Nanobody substitutions against 4a-hydroxytetrahydrobiopterin dehydratase

The target is 4a-hydroxytetrahydrobiopterin dehydratase from an uncultured Thiothrix species.

Target sequence: MSESLVSSKALNKEVLAAALGQLPDWQIVSSNSPKYPSQQYQELYRSFKFESFEAAMGFMTQATPIISQLDHHLRWENNWRTVAVWLTTWDAGHQISSLDLELAKQLTLLYQKLS

Starting nanobody, numbered sequentially along the chain: QVQLQESGGGLVMTGGSLRLSCAVSGRTSSIYITAWFRQAPGKEREFVSGMWLSFDVTYSADSVKDRFTISRDKTKNTVYLQMNSLKPEDTAVYYCAARNGLSFNDEDDPKPYKYWGQGTQVTVSS

A model of the two together, with the target as the first chain:
């Protein structure tokens, strides 16, 4: 009856969960929608720490072509030696999509390369 | 520009096995998912199995998940479909497909797949 819809959705959840398990330094943070308080927004979050302000800026500079290639928006904040990153898919109602996980992985790899 | 080339199809008896290969070439850096679809005569193309390449996470249609396994060789840019315990209803042209866009909950929909191979025939006889 609705087997294909349920299977498709369950499979997608399992795939996303398996991918997220490979990114242990990222966490899901939730918030209420300001317009519809019963709705939950979800974001992938990580704070990256660096030995200097210059290293933090270097990370953001080198991340820019990666972000542009994925053509996927993010929110981030530099505060001295840290860069905080929030990833979500705005057009999907601020839910986590496969592109959020792709970008999280590429930022993680960039950070590892620079460390 | 991404090119996909399937191989490994053929005639096999019920209960037999085949391994299909899909060689992926060109500008592959933006390919996120490689998948196998199949199409029997007079039927619509249906999803078989796929792999999310960045994470090596696999998924398969319920009808084949205990018999078919998708895998890859990163050094050769090749994705495989191991098909075991083949049945006559598995007879179809098998296509390798790849996509460079991701969206939510549509991994088994053929529409987002931008790149397609020419297909390889698999015939399972009684």

All structures and binding effects described here are computed, and none has been measured.

The first candidate is p.Phe104Val + p.Asp106Thr, both in the binder's CDR3. Phe104 only grazes target Ile96 and Ser97, and Asp106 has no stable partner. The pair is predicted to boost binding and becomes the running best. Both new side chains touch the target only lightly. Elsewhere, binder Glu107 gains target Leu11, while binder Trp52 and Ser54 lose contacts with target Val15 and Lys105, respectively. The benefit may come from the loop settling differently.

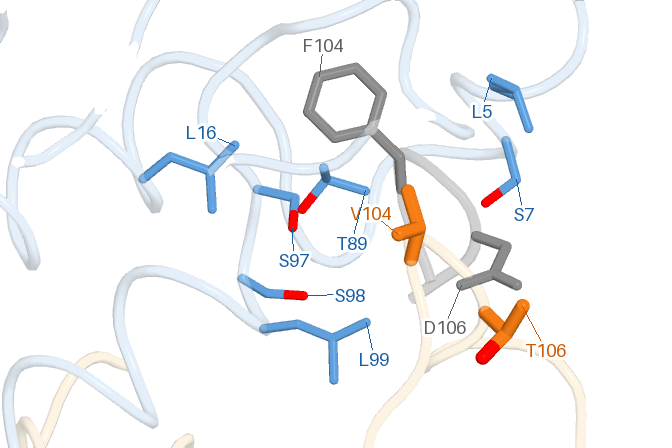
Binder p.Phe104Val + p.Asp106Thr near target Ser7, Thr89, Ser97, Ser98 and Leu99, with old side chains gray, new ones orange and target residues blue. These views use one predicted model apiece and draw its polar contacts as dashes; the discussion ignores those that don't recur across predictions.

Next comes p.Ser30Pro + p.Phe55Ile. In CDR1, Ser30 brushes target Gln69. In CDR2, Phe55 lies against target Ala19, Gln22, Leu23, Leu101 and Lys105, with a backbone hydrogen bond to Gln22. This candidate is predicted to diminish binding. Pro30 sits more firmly on Gln69, but Ile55 gives up Leu23, Leu101 and the hydrogen bond. A shorter, branched side chain probably cannot reach the leucines as the ring does.

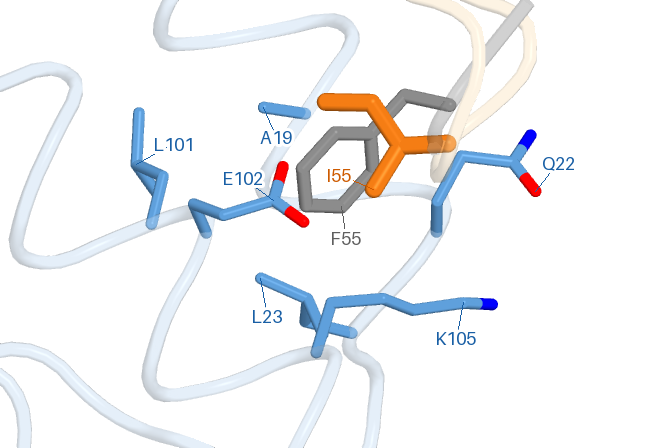
Binder p.Phe55Ile among target Ala19, Gln22, Leu23, Leu101 and Lys105.

Candidate p.Glu107Ile + p.Asp108Ser replaces neighboring CDR3 acids. Glu107 rests on target Ala10 and Leu11 and hydrogen-bonds to their backbone, while Asp108 bonds to target Ser8. Predicted binding diminishes. Neither replacement holds the target, and the nanobody changes position. Isoleucine has no side-chain hydrogen-bond acceptor and serine has less reach, which likely releases this target loop.

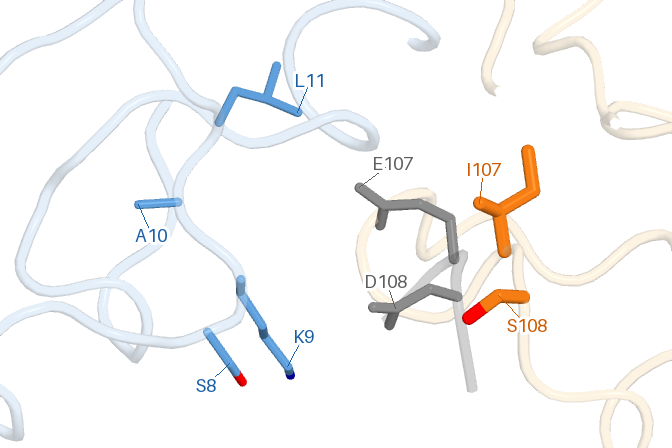
Binder p.Glu107Ile + p.Asp108Ser beside target Ser8, Lys9, Ala10 and Leu11.

In p.Phe55Thr + p.Val57Tyr, the substitutions fall on the ring that reaches target Leu23 and Leu101 and on a CDR2 valine touching target Val15 and Ala18. They are predicted to diminish binding sharply, and no reliable complex emerges. Threonine may cover too little hydrophobic surface, or tyrosine may be too bulky against the helix.

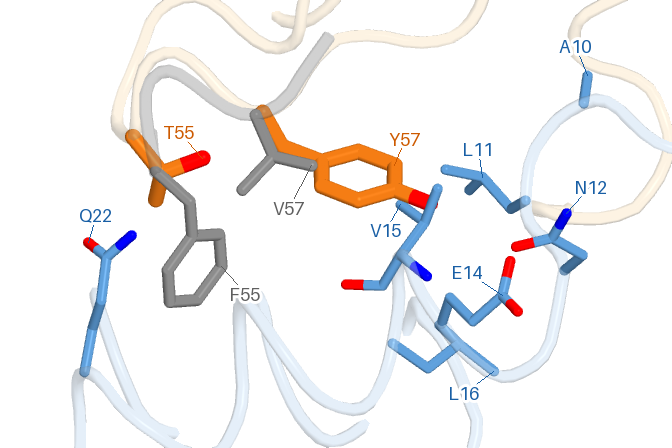
Binder p.Phe55Thr + p.Val57Tyr laid onto the earlier design's pose, with target Leu11, Val15, Leu16 and Gln22.

The candidate p.Phe55Trp + p.Tyr59Trp enlarges CDR2 aromatics. Phe55 lies between target Ala19 and Lys105, and Tyr59 leans on target Leu11 and Val15. The prediction is for greatly diminished binding, with no dependable placement of the nanobody. Aromatic character alone seems insufficient, since either indole could overfill its site.

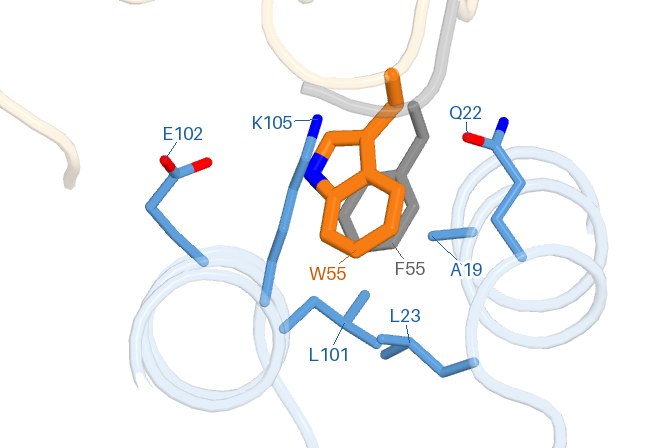
Binder p.Phe55Trp with target Ala19, Gln22, Leu23, Leu101 and Lys105.

Also in CDR2 is p.Trp52Tyr + p.Thr58Phe. Trp52 contacts target Leu11, Leu16, Ala19, Ser98, Leu101 and Glu102, hydrogen-bonding to the last, whereas Thr58 just skims target Val15. Binding is predicted to diminish steeply, and the docking becomes uncertain. Tyrosine probably cannot reproduce the indole's combination of a broad face and a well-placed donor, though Phe58 may share the cost.

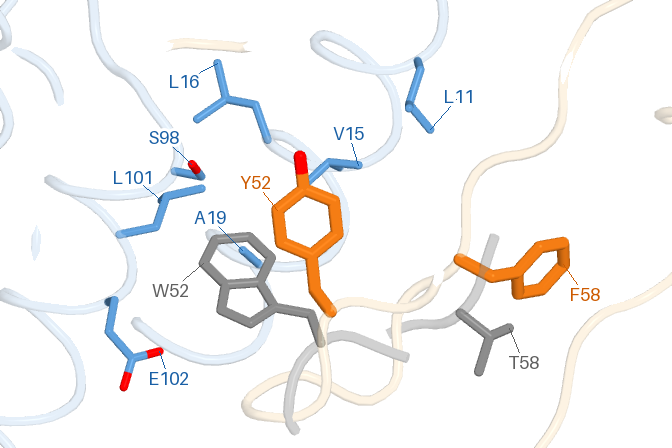
Binder p.Trp52Tyr + p.Thr58Phe near target Leu11, Val15, Leu16, Ala19, Leu101 and Glu102.

With p.Ser54Phe + p.Glu107Trp, aromatics replace polar residues. Ser54, in CDR2, hydrogen-bonds to target Glu102 and Gln106, and Glu107 to the backbone of target Ala10 and Leu11. This pairing is predicted to diminish binding severely. No trustworthy arrangement remains to inspect, but both substitutions remove hydrogen-bonding oxygens and add bulk, a plausible mismatch for these polar partners.

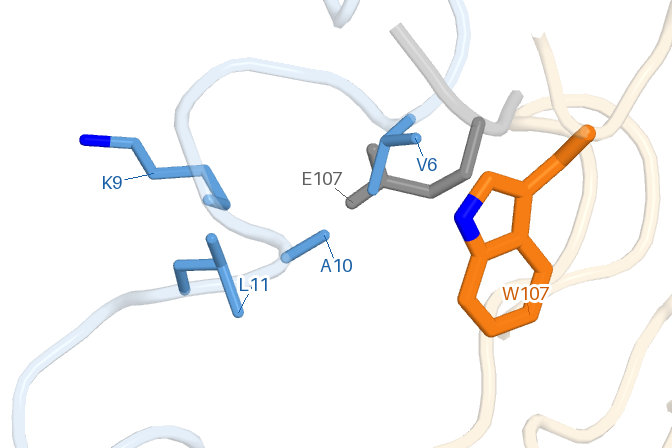
Binder p.Glu107Trp near target Val6, Lys9, Ala10 and Leu11.

Candidate p.Ser30Thr + p.Ser103Asn alters lightly engaged serines, Ser30 at target Gln69 and CDR3 Ser103 at target Ser98. A boost in binding is predicted, making this the running best. Thr30 now rests against Gln69, while Asn103 finds no lasting partner. Threonine's added methyl may improve the fit, but its contribution is not isolated, and Pro30 made a similar contact in a less favorable candidate.

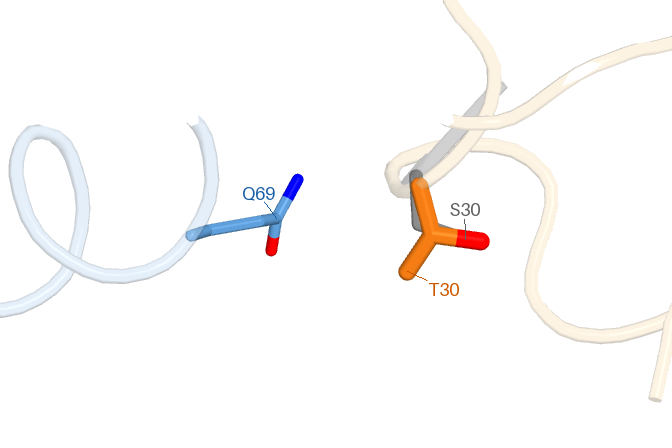
Binder p.Ser30Thr beside target Gln69.

The pair p.Ser54Asn + p.Phe55Leu changes the serine bonded to target Glu102 and Gln106 and the adjacent ring that reaches target Leu23 and Leu101. It is predicted to diminish binding greatly, leaving the binding mode unresolved. Although each substitution keeps the general chemistry, asparagine puts its polar atoms farther out and leucine lacks a flat face, so shape may be what matters here.

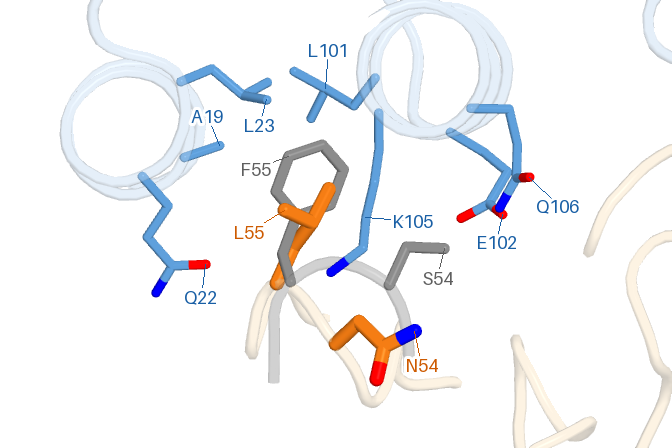
Binder p.Ser54Asn + p.Phe55Leu with target Gln22, Leu23, Leu101, Glu102, Lys105 and Gln106.

In p.Phe55Ile + p.Leu102Ile, isoleucine replaces both the ring next to target Leu101 and a CDR3 leucine that lies on target Ser98, Leu99 and Glu102. Predicted binding diminishes heavily, and the complex cannot be placed with confidence. The fall exceeds that of the earlier Ile55 candidate, so branching near the backbone may also suit position 102 poorly, although the other residues differ too.

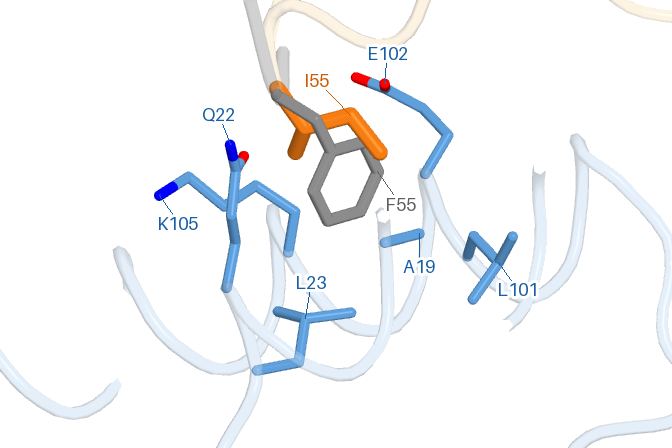
Binder p.Phe55Ile beside target Ala19, Gln22, Leu23, Leu101 and Lys105.

Candidate p.Tyr32Gln + p.Asn103Tyr removes a tyrosine from CDR1 and adds one to CDR3. Tyr32 covers target Leu70 and Glu102, while Asn103 is unengaged. The exchange is predicted to diminish binding substantially. Tyr103 reaches target Lys9 and Ser97 and forms a backbone hydrogen bond with Ser98, but Gln32 keeps only a faint touch on Glu102. The nanobody moves, separating Trp52 from target Leu16 and Ser54 from target Gln106. The new contacts apparently cannot repay those losses.

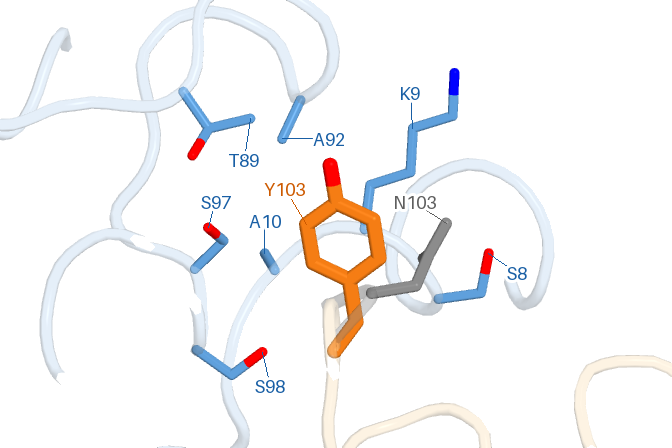
Binder p.Asn103Tyr, with the old binder laid onto the new pose, near target Lys9, Ser97 and Ser98.

For p.Thr30His + p.Phe55Leu, the outgoing residues are the threonine on target Gln69 and the phenylalanine spanning target Ala19, Gln22, Leu23, Leu101 and Lys105. A large drop in binding is predicted. His30 adds a hydrogen bond to Gln69, but Leu55 loses Gln22 and Leu101. Binder Trp52 also leaves target Leu11 and Leu16, and Ser54 loses its bond to target Gln106, suggesting that the ring helps seat its CDR2 neighbors.

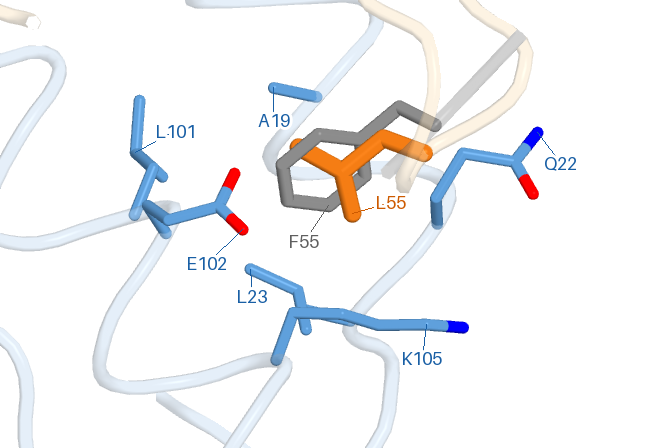
Binder p.Phe55Leu among target Ala19, Gln22, Leu23, Leu101 and Lys105.

The substitutions p.Thr30Gln + p.Ser54Thr affect the contact with target Gln69 and the hydrogen bonds to target Glu102 and Gln106. Together they are predicted to diminish binding. Gln30 still meets Gln69. Thr54 keeps the Glu102 bond and presses against Glu102 and Lys105, but drops Gln106. Its methyl may keep the hydroxyl from serving both partners.

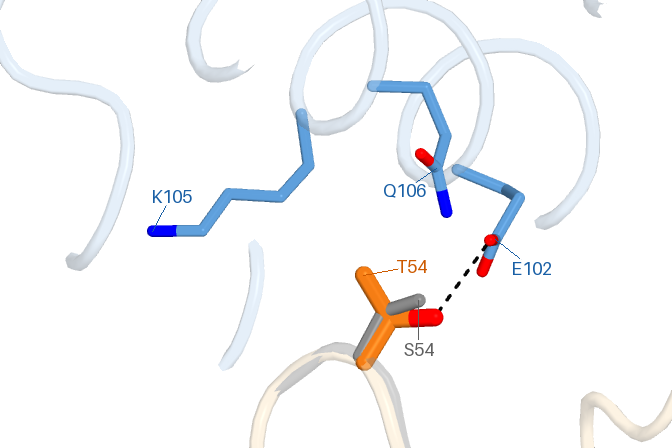
Binder p.Ser54Thr with target Glu102, Lys105 and Gln106.

Candidate p.Thr30Ile + p.Phe55Ile puts isoleucine in place of the threonine at target Gln69 and the ring at target Leu23 and Leu101. Binding is predicted to diminish markedly, with no credible docked structure. Losing the ring is again a likely cause, and removing the hydroxyl beside a polar glutamine may add to it.

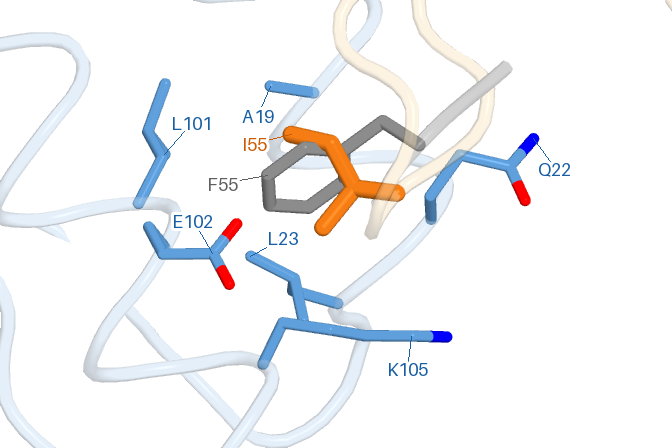
Binder p.Phe55Ile near target Ala19, Gln22, Leu23, Leu101 and Lys105.

In p.Val57Ile + p.Asn105Asp, the valine sits on target Val15 and Ala18, and the CDR3 asparagine glances off target Ser8. This combination is predicted to boost binding and is carried forward as the running best. Ile57 keeps both contacts and extends to target Ala19, while binder Ser29 gains a backbone hydrogen bond with target Gln69. Asp105 has no consistent partner. A little more aliphatic bulk plausibly suits the small side chains of this helix, though neither substitution is tried alone.

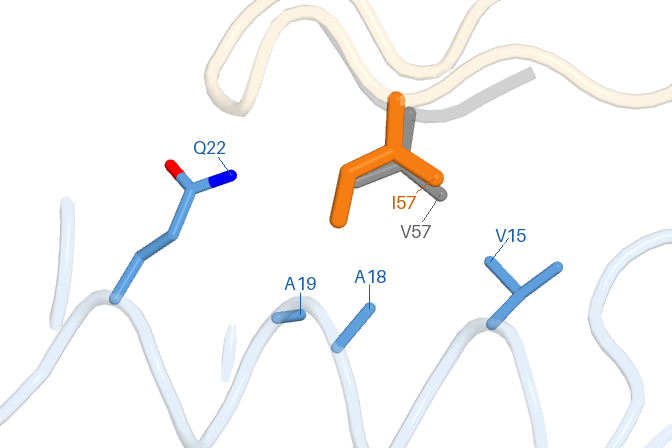
Binder p.Val57Ile against target Val15, Ala18, Ala19 and Gln22.

Candidate p.Gly101Thr + p.Asp109Arg changes CDR3 residues that make no persistent contact with the target. Predicted binding is essentially unchanged, and the running best stays as it is. The replacements are equally unengaged, which probably explains why even a charge reversal matters so little.

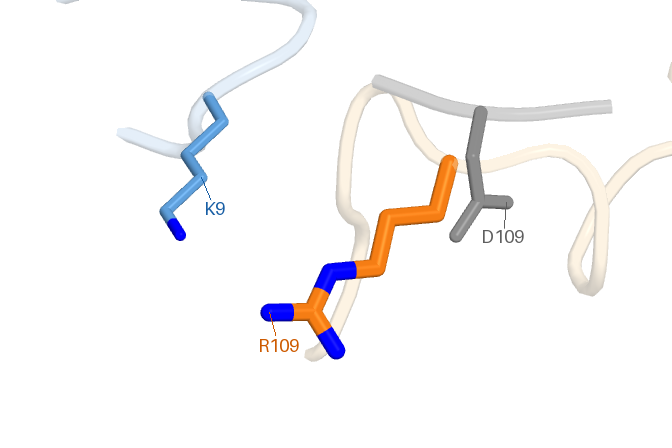
Binder p.Asp109Arg with target Lys9.

The best design overall carries p.Ser30Thr + p.Val57Ile + p.Ser103Asn + p.Phe104Val + p.Asn105Asp + p.Asp106Thr. It is predicted to bind far better than the starting nanobody, through a confidently modelled interface.

Final sequence: QVQLQESGGGLVMTGGSLRLSCAVSGRTSTIYITAWFRQAPGKEREFVSGMWLSFDITYSADSVKDRFTISRDKTKNTVYLQMNSLKPEDTAVYYCAARNGLNVDTEDDPKPYKYWGQGTQVTVSS

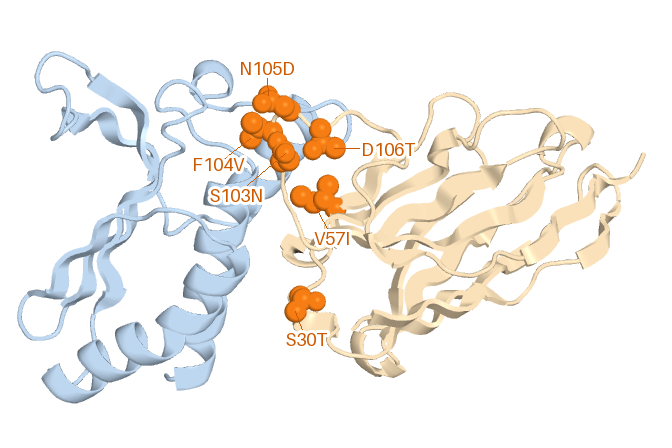
The whole final complex, with the target pale blue, the binder pale orange and side chains that differ from the start as orange spheres.

The predictions favor a binder whose CDR2 fits closely over the target's helical surface around Val15, Leu16, Ala19 and Leu101. Binder Trp52 supplies a broad ring and a hydrogen bond to target Glu102, and Phe55 reaches target Leu23 and Leu101. Position 54 suits a small hydroxyl that can bond to both target Glu102 and Gln106. Position 57 suits a modest aliphatic side chain such as isoleucine, and Tyr59 covers target Ala10 and Leu11.

Around that core, the predictions favor binder Thr30 and Tyr32 at target Gln69 and Leu70, binder Leu102 on target Leu99 and Glu102, and the acids Glu107 and Asp108, which end up against target Lys9. They disfavor candidates that replace Phe55 with a smaller or larger residue, enlarge Ser54, remove the rings of Trp52 or Tyr32, or strip those acids. Because every substitution comes paired, these single-position preferences remain inferences. The predicted gains all come from leaving the central contacts' aromatic and hydrogen-bonding residues in place and adjusting the positions around them.